The site on this bacterial HTH arsR-type domain-containing protein posed a problem of mixed chemistry: a binder had to cover hydrophobic side chains spread over several helices while accommodating the charged and amide groups among them. None of the binders described here was made or assayed, and all structures and outcomes were computed.

Target sequence: MKTSASKNEIIKRELDQLFGEQNINIEIAAQCLKVMSHPARLRILCALRGGEQTVQNLEYYTGIKQSTLSQHLALLKSRGVLVSRRETTYSFYRFSNDQITQLFDLIKEVFCT

The starting design was a helical minibinder of 83 residues: SEEDEVVEALRRFLRRKGLEFLEEYLEEIRRKVKEVKDEEKKRILIKLLKAVLKLMIRNAGDIEKIVSIFGIGYILVEVIANM

Here is the predicted structure of the unmutated complex.
């Protein structure tokens, strides 16, 4: 009983988040799917799945030249897939949030198997 | 049908986790997938539902993640079906 009520409260919050004007809605998901559906960007996102990475590490892991890599990172950031932070001379990139990461995991399962 | 089989597997998982209220969204998913006439698109949608189930099982100990994965799957069905 109490567990069901508490579970229902958690569930209601998640539903409001998913179906409201919050983190992942249909328009945001469509933009993310479109921007993620590129071979180079899929490789970048795979490299980030384990945690944030510097631009230099991304170059190493993906084999994508810096100029092309920077263009892809800028697009992913502008569409809300990635965020960045600067620490001294290094720029670190990571997924914007857990919902975007879960979206990528589903896309990977559908298209990479 | 293959979509009916995967939907029933999802229904059983949701019921086992006490997430029966999500069944109405699952029924919407089933209806939308059945309405798709493009066979390649339908195949992609069925793979998506299988992926949703797989990731939910992988995260069976985390109700919040299960609900999030299901919700994202629901949204992706909407997106892909309307492409």
């Amino acid at each position: 009983m109490k567990t069901s009520a508490s579970k229902n409260e958690i569930i209601k919050r998640e539903l409001d988040q998913l179906f409201g004007e919050q983190n992942i809605n249909i328009e945001i998901a469509a933009q993310c799917l479109k921007v993620m559906s590129h071979p180079a960007r899929l490789r970048i996102l795979c490299a980030l799945r384990g945690g944030e990475q510097t631009v230099q590490n991304l170059e190493y892991y993906t084999g994508i030249k810096q100029s092309t890599l920077s263009q892809h990172l800028a697009l992913l950031k502008s569409r809300g897939v990635l965020v960045s932070r600067r620490e001294t001379t290094y720029s670190f990139y990571r997924f914007s949030n857990d919902q975007i990461t879960q979206l990528f995991d589903l896309i990977k399962e559908v298209f990479c198997t | 049908s293959e979509e009916d089989e995967v939907v029933e597997a999802l229904r059983r998982f949701l019921r086992r986790k006490g997430l029966e209220f999500l069944e109405e969204y699952l029924e919407e998913i089933r209806r939308k997938v059945k309405e798709v006439k493009d066979e390649e698109k339908k195949r992609i949608l069925i793979k998506l539902l299988k992926a949703v189930l797989k990731l939910m099982i992988r995260n069976a100990g985390d109700i919040e993640k299960i609900v999030s994965i299901f919700g994202i799957g629901y949204i992706l069905v909407e997106v892909i079906a309307n492409m």

Each mutant was made from, and compared with, the working design, meaning the best binder up to that point.

## Mutant 1: positions 22, 79 and 83

The edits were leucine 22 to valine in helix 2, valine 79 to methionine in helix 4 and methionine 83 to valine at the chain's end. Leu22 had touched target Leu15, Val79 target Ile26 and Ala30, and Met83 target Leu33. Following these edits, predicted binding was far weaker. No reliable pose emerged, suggesting that hydrophobicity alone was insufficient and side-chain shape mattered.

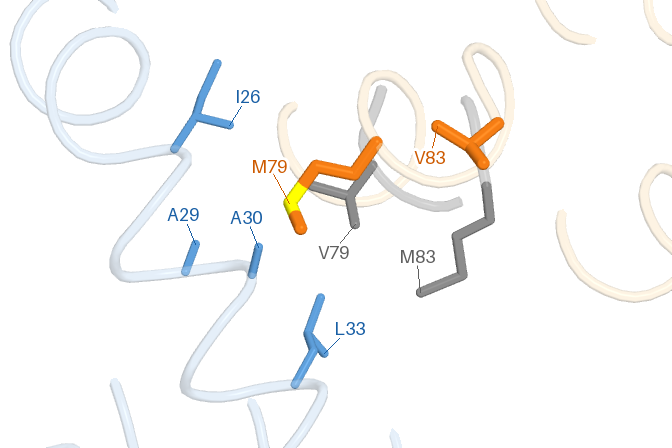
Valine 79 to methionine and methionine 83 to valine near target Ile26, Ala30 and Leu33, with old side chains gray, new ones orange and target residues blue. These views use one predicted model apiece and draw its polar contacts as dashes; only those that persist from model to model count as bonds in the text.

## Mutant 2: positions 74 and 79

Helix 4 received tyrosine 74 to asparagine and valine 79 to glutamine. Tyr74 had rested against target Phe19, and Val79 against target Ile26 and Ala30. The computed call was greatly weakened binding. The binder could not be placed with confidence, plausibly because polar amides made poor partners for those nonpolar side chains.

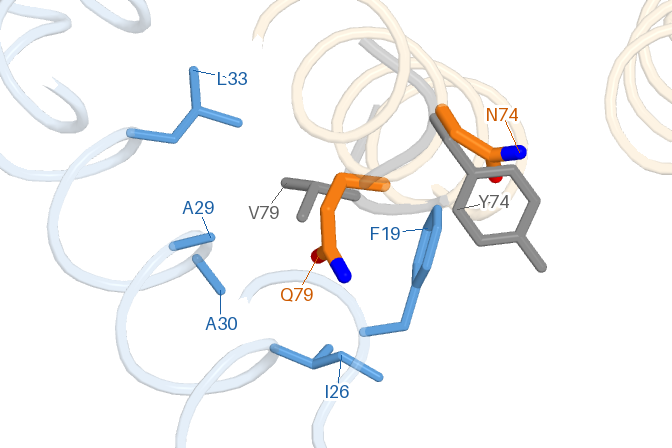
Tyrosine 74 to asparagine and valine 79 to glutamine near target Phe19, Ile26 and Ala30.

## Mutant 3: positions 17, 47 and 65

This mutant combined lysine 17 to serine, lysine 47 to histidine and lysine 65 to leucine. Lys17 in helix 1 had no stable target contact, Lys47 in helix 3 hydrogen-bonded to the backbone of target Val110, and Lys65 in helix 4 grazed target Gln102. The set was worth a look because it severely impaired predicted binding. Its pose was uncertain. Histidine may have been too short to reach the backbone, although that edit was not isolated.

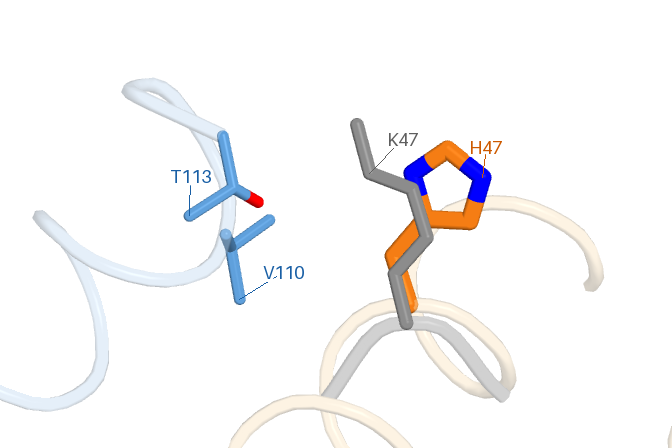
Lysine 47 to histidine near target Val110 and Thr113.

## Mutant 4: positions 68 and 76

The edits, both in helix 4, were serine 68 to asparagine and leucine 76 to tryptophan. Ser68 had hydrogen-bonded to target Gln102, while Leu76 lay against target Leu103 and Leu106. The bottom line was much poorer predicted binding. No dependable complex was obtained, but both replacements were larger, so crowding was a possible cause.

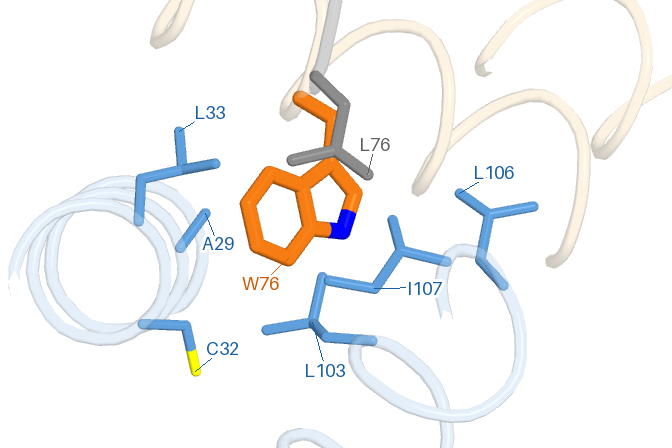
Leucine 76 to tryptophan near target Leu33, Leu103 and Leu106.

## Mutant 5: positions 51 and 78

Alanine 51 to methionine in helix 3 came with glutamate 78 to histidine in helix 4. The old residues had touched target Glu109 and Ile26, respectively. With these edits, the binder was expected to bind far more weakly. There was no trustworthy pose to explain why, though methionine may not have fitted the space alanine occupied.

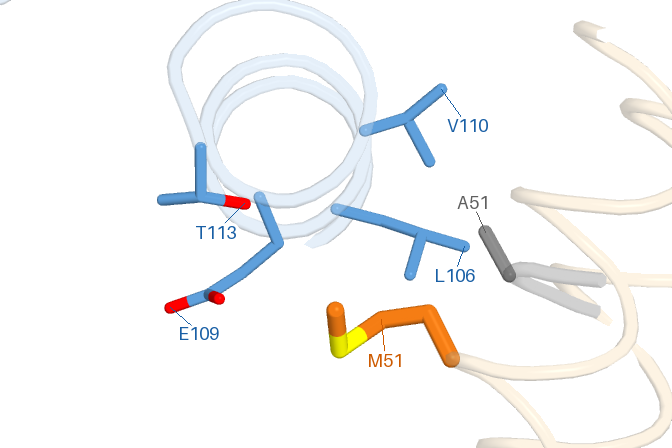
Alanine 51 to methionine near target Leu106, Glu109 and Val110.

## Mutant 6: positions 47 and 76

Lysine 47 to tryptophan was paired with leucine 76 to methionine. Lys47 had bonded to the backbone of target Val110, and Leu76 had met target Leu103 and Leu106. The prediction was a sharp weakening relative to the working design. The binder found no clear placement, perhaps for want of lysine's flexible amine or leucine's branched shape.

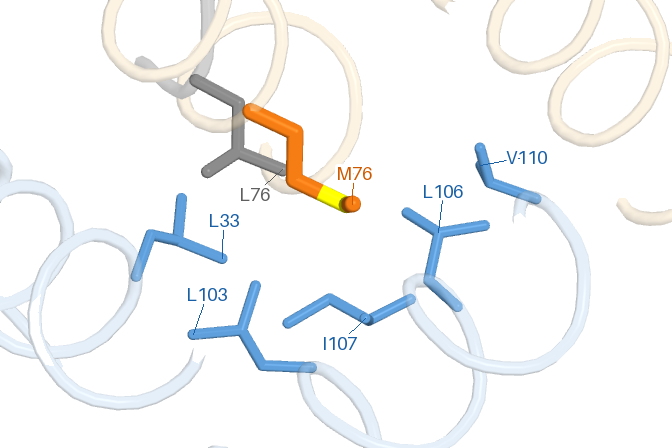
Leucine 76 to methionine near target Leu33, Leu103 and Leu106.

## Mutant 7: positions 54 and 83

The edits were lysine 54 to arginine in helix 3 and methionine 83 to leucine. Lys54 had lain along target Glu109 and formed a salt bridge with it, while Met83 reached target Leu33. The pair deserved attention because it impaired modelled binding despite its conservative chemistry.

Arg54 kept the salt bridge without the packing, Leu83 made no lasting contact, and binder Ile75 left target Ile24. Together, these lost contacts probably explained the decline.

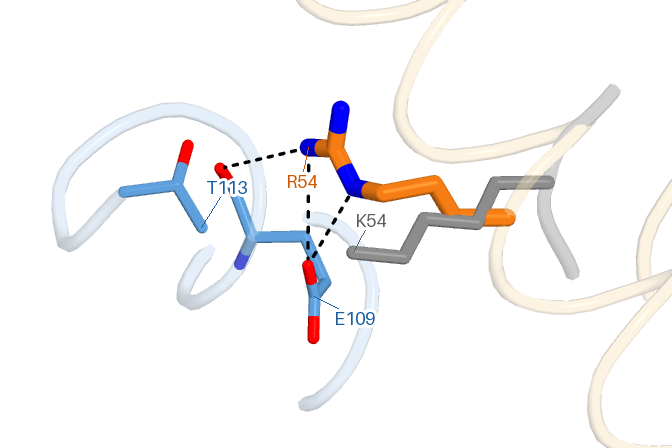
Lysine 54 to arginine near target Glu109 and Thr113.

## Mutant 8: positions 17, 55 and 75

Lysine 17 to methionine accompanied leucine 55 to asparagine and isoleucine 75 to asparagine. Lys17 had no regular target partner, Leu55 in helix 3 touched target Asp105, Leu106 and Glu109, and Ile75 in helix 4 touched target Ile24 and Ile26. The upshot was improved predicted binding, and this became the working design.

Met17 stayed out of the interface, Asn55 kept only target Leu106, and Asn75 only target Ile26. Binder Leu76 also lost target Leu103. These reduced contacts did not explain the gain, although small amides may have suited the partly polar surroundings.

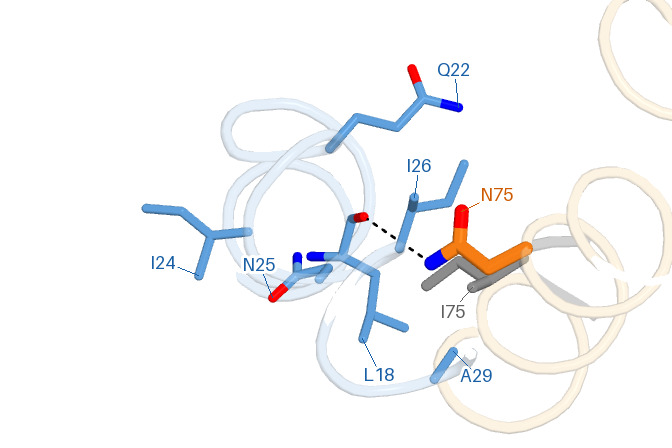
Isoleucine 75 to asparagine near target Ile24, Asn25 and Ile26.

## Mutant 9: positions 72, 74 and 80

Helix 4 received isoleucine 72 to tryptophan, tyrosine 74 to leucine and isoleucine 80 to threonine. Ile72 had nestled among target Gln99, Gln102, Leu103 and Leu106, Tyr74 met target Phe19, and Ile80 brushed target Leu33. After these edits, computed binding was far weaker. No convincing pose remained. Tryptophan may have overfilled the space around Ile72, but the other edits could have contributed.

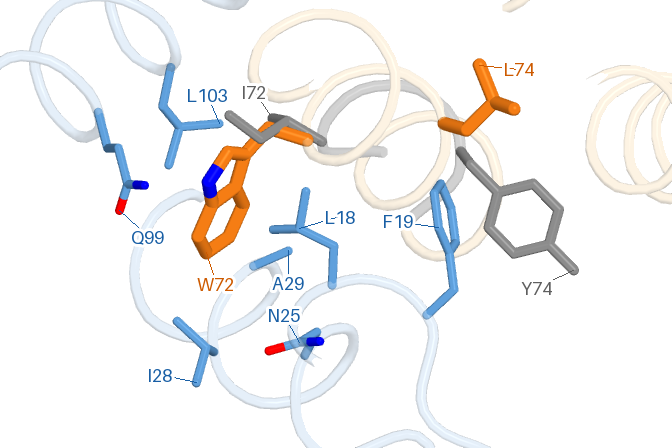
Isoleucine 72 to tryptophan and tyrosine 74 to leucine near target Phe19, Gln99 and Leu103.

## Mutant 10: positions 54 and 74

The edits were lysine 54 to glycine and tyrosine 74 to alanine, at residues that had engaged target Glu109 and Phe19, respectively. The computed call was weaker binding than the working design's.

Neither new residue held a contact, and binder Leu22 lost target Leu15. Binder Asn55 gained a hydrogen bond to target Glu109 and Leu76 regained target Leu103, apparently too little to replace the salt bridge and aromatic packing. Glycine may also have loosened helix 3.

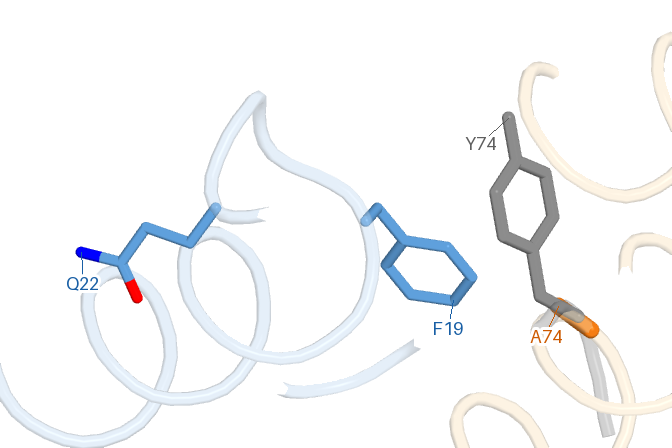
Tyrosine 74 to alanine near target Phe19 and Gln22.

## Mutant 11: positions 64 and 71

Glutamate 64 to lysine and glycine 71 to tyrosine both fell in helix 4. Glu64 had no consistent target contact, and Gly71 only skimmed target Phe19. The pair was worth noting because it improved predicted binding, and both edits were carried forward.

Tyr71 lay against target Phe19 and Ile24, and binder Asn75 picked up target Asn25. The ring probably covered hydrophobic surface that glycine had left open. Lys64 made no stable contact, but an effect of its charge could not be excluded.

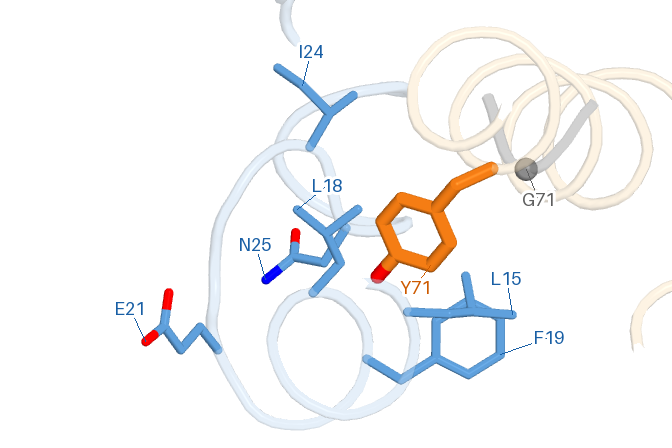
Glycine 71 to tyrosine near target Phe19, Ile24 and Asn25.

## Mutant 12: positions 58 and 71

Arginine 58 to asparagine in helix 3 came with tyrosine 71 to phenylalanine. Arg58 had formed a salt bridge with target Glu109, and Tyr71 had covered target Phe19 and Ile24. The bottom line was poorer modelled binding.

The salt bridge disappeared, and Phe71 kept only target Phe19. Binder Tyr25 and Asn75 lost target Phe19 and Asn25, respectively, although Ile72 and Leu76 gained target Gln102 and Leu103. The missing charge, the missing hydroxyl or both could have been responsible.

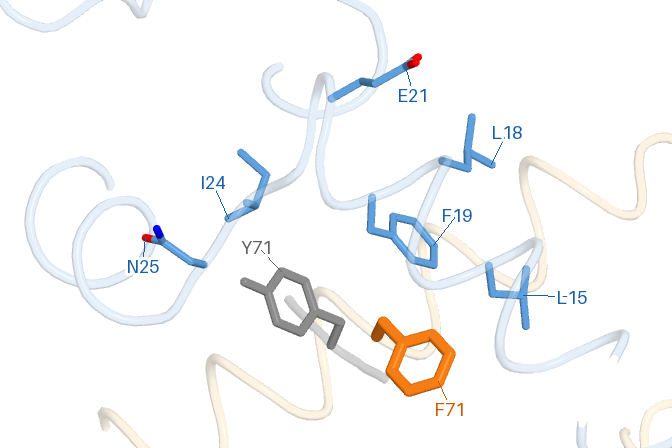
Tyrosine 71 to phenylalanine near target Phe19, Ile24 and Asn25.

## Mutant 13: positions 21 and 55

The edits were phenylalanine 21 to tyrosine in helix 2 and asparagine 55 to methionine. Phe21 had touched target Lys12 and Leu15, and Asn55 target Leu106. Following these edits, the binder was predicted to bind about as strongly as before, and neither was kept.

Tyr21 added target Asp16 to its contacts, and Met55 added target Gln102 and Asp105. Touching these polar groups without new hydrogen bonds may have offered little.

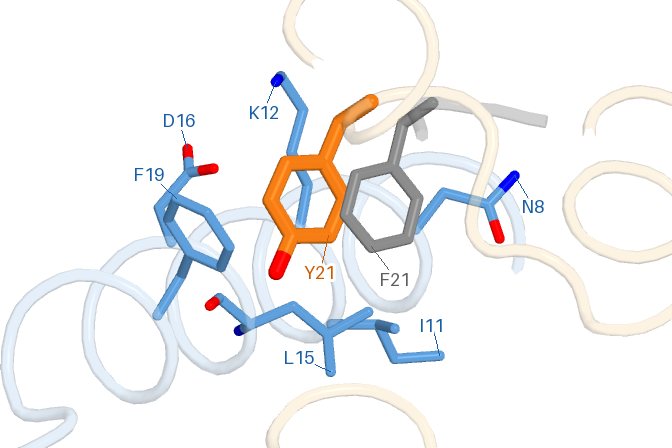
Phenylalanine 21 to tyrosine near target Lys12, Leu15 and Asp16.

## Mutant 14: positions 25 and 60

Tyrosine 25 to leucine in helix 2 was paired with alanine 60 to glutamate in a loop. Tyr25 had touched target Phe19, while Ala60 had no persistent target partner. The computed call was improved binding, making this the working design.

Leu25 sat against target Asn8, Ile11 and Lys12, and Glu60 remained unengaged. Binder Glu24 gained target Ile11, Glu28 hydrogen-bonded to target Asn8, and Lys64 reached target Phe19, while Phe21 lost target Leu15. The smaller leucine may have let helix 2 settle differently along the target's first helix, though it was not tried alone.

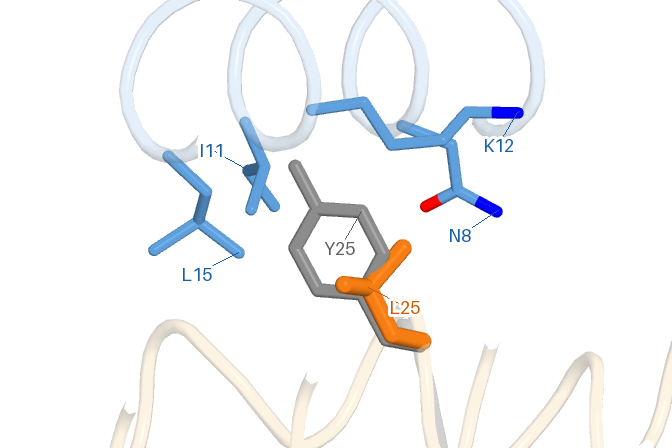
Tyrosine 25 to leucine near target Asn8, Ile11 and Lys12, with the old binder overlaid on the new pose.

## Mutant 15: positions 47, 65 and 68

The edits were lysine 47 to leucine, lysine 65 to leucine and serine 68 to leucine. Lys47 had touched target Val110 and bonded to its backbone, Lys65 grazed target Gln102, and Ser68 met target Phe19 and hydrogen-bonded to Gln102. The set merited a look because it greatly impaired predicted binding. No pose was reliable. Leucine side chains could make neither hydrogen bond, a likely contributor.

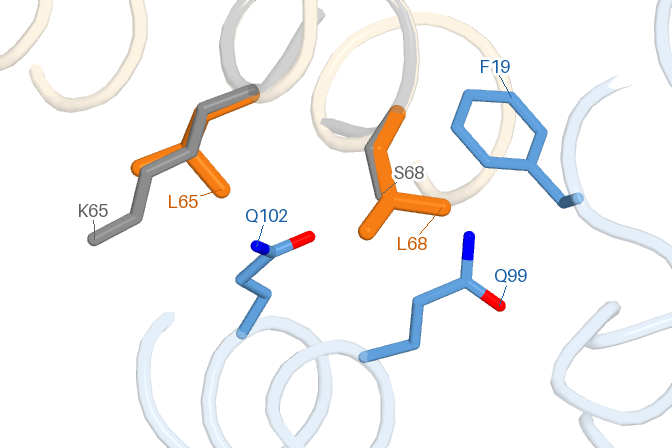
Serine 68 to leucine and lysine 65 to leucine near target Phe19, Gln99 and Gln102, with the mutant overlaid on the earlier design's pose.

## Mutant 16: positions 68 and 73

Helix 4 received serine 68 to glutamate and glycine 73 to alanine. Ser68 had engaged target Phe19 and Gln102, and Gly73 lightly touched target Leu106. The net result was far poorer predicted binding.

Glu68 kept serine's contacts and added packing and a hydrogen bond with target Gln99, while Ala73 still only brushed Leu106. However, binder Asn55 and Ile72 lost target Leu106, and Lys54 lost its packing against target Glu109. Added bulk at either position may have nudged the helices away from that patch.

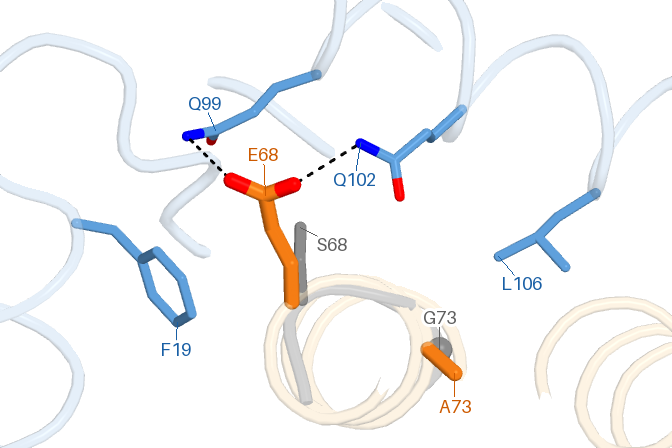
Serine 68 to glutamate and glycine 73 to alanine near target Phe19, Gln99, Gln102 and Leu106.

## The final design

Mutant 14 was the best overall, with far better predicted binding than the start. It carried Met17, Asn55 and Asn75 from mutant 8, Lys64 and Tyr71 from mutant 11, and its own Leu25 and Glu60.

Final sequence: SEEDEVVEALRRFLRRMGLEFLEELLEEIRRKVKEVKDEEKKRILIKLLKAVLKNMIRNEGDIKKIVSIFYIGYNLVEVIANM

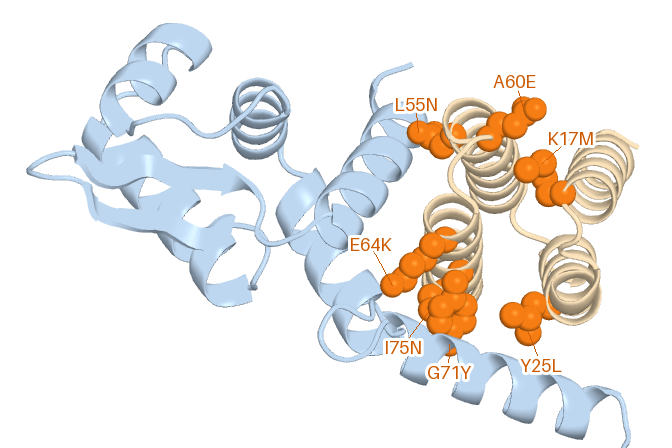
The final complex, with the target pale blue, the binder pale orange and side chains that differ from the start as orange spheres.

## What the predictions favored

The predictions favored medium-sized aliphatic side chains at the center, with binder Leu48, Val52, Ile72 and Leu76 covering the patch around target Leu106, and Val79 and Met83 extending toward target Ile26 and Leu33. Beside these they favored polar anchors: binder Lys47 for the backbone of target Val110, Lys54 and Arg58 for target Glu109, and a small Ser68 for target Gln102. Asparagine sufficed at binder positions 55 and 75.

Along the target's first helix, the preferred model placed binder Leu25 against target Ile11 and used tyrosines at 71 and 74. Tyr71 finally covered target Lys12, Leu15 and Phe19 and hydrogen-bonded to Asp16, while Tyr74 bonded to target Lys12.

The predictions disfavored mutants that enlarged binder residues 51, 68, 72 or 79, replaced Leu76 or either of those tyrosines, or gave up the basic anchors. Extra contacts alone did not ensure a predicted gain. Because every mutant combined edits, each preference for a single position remained an inference.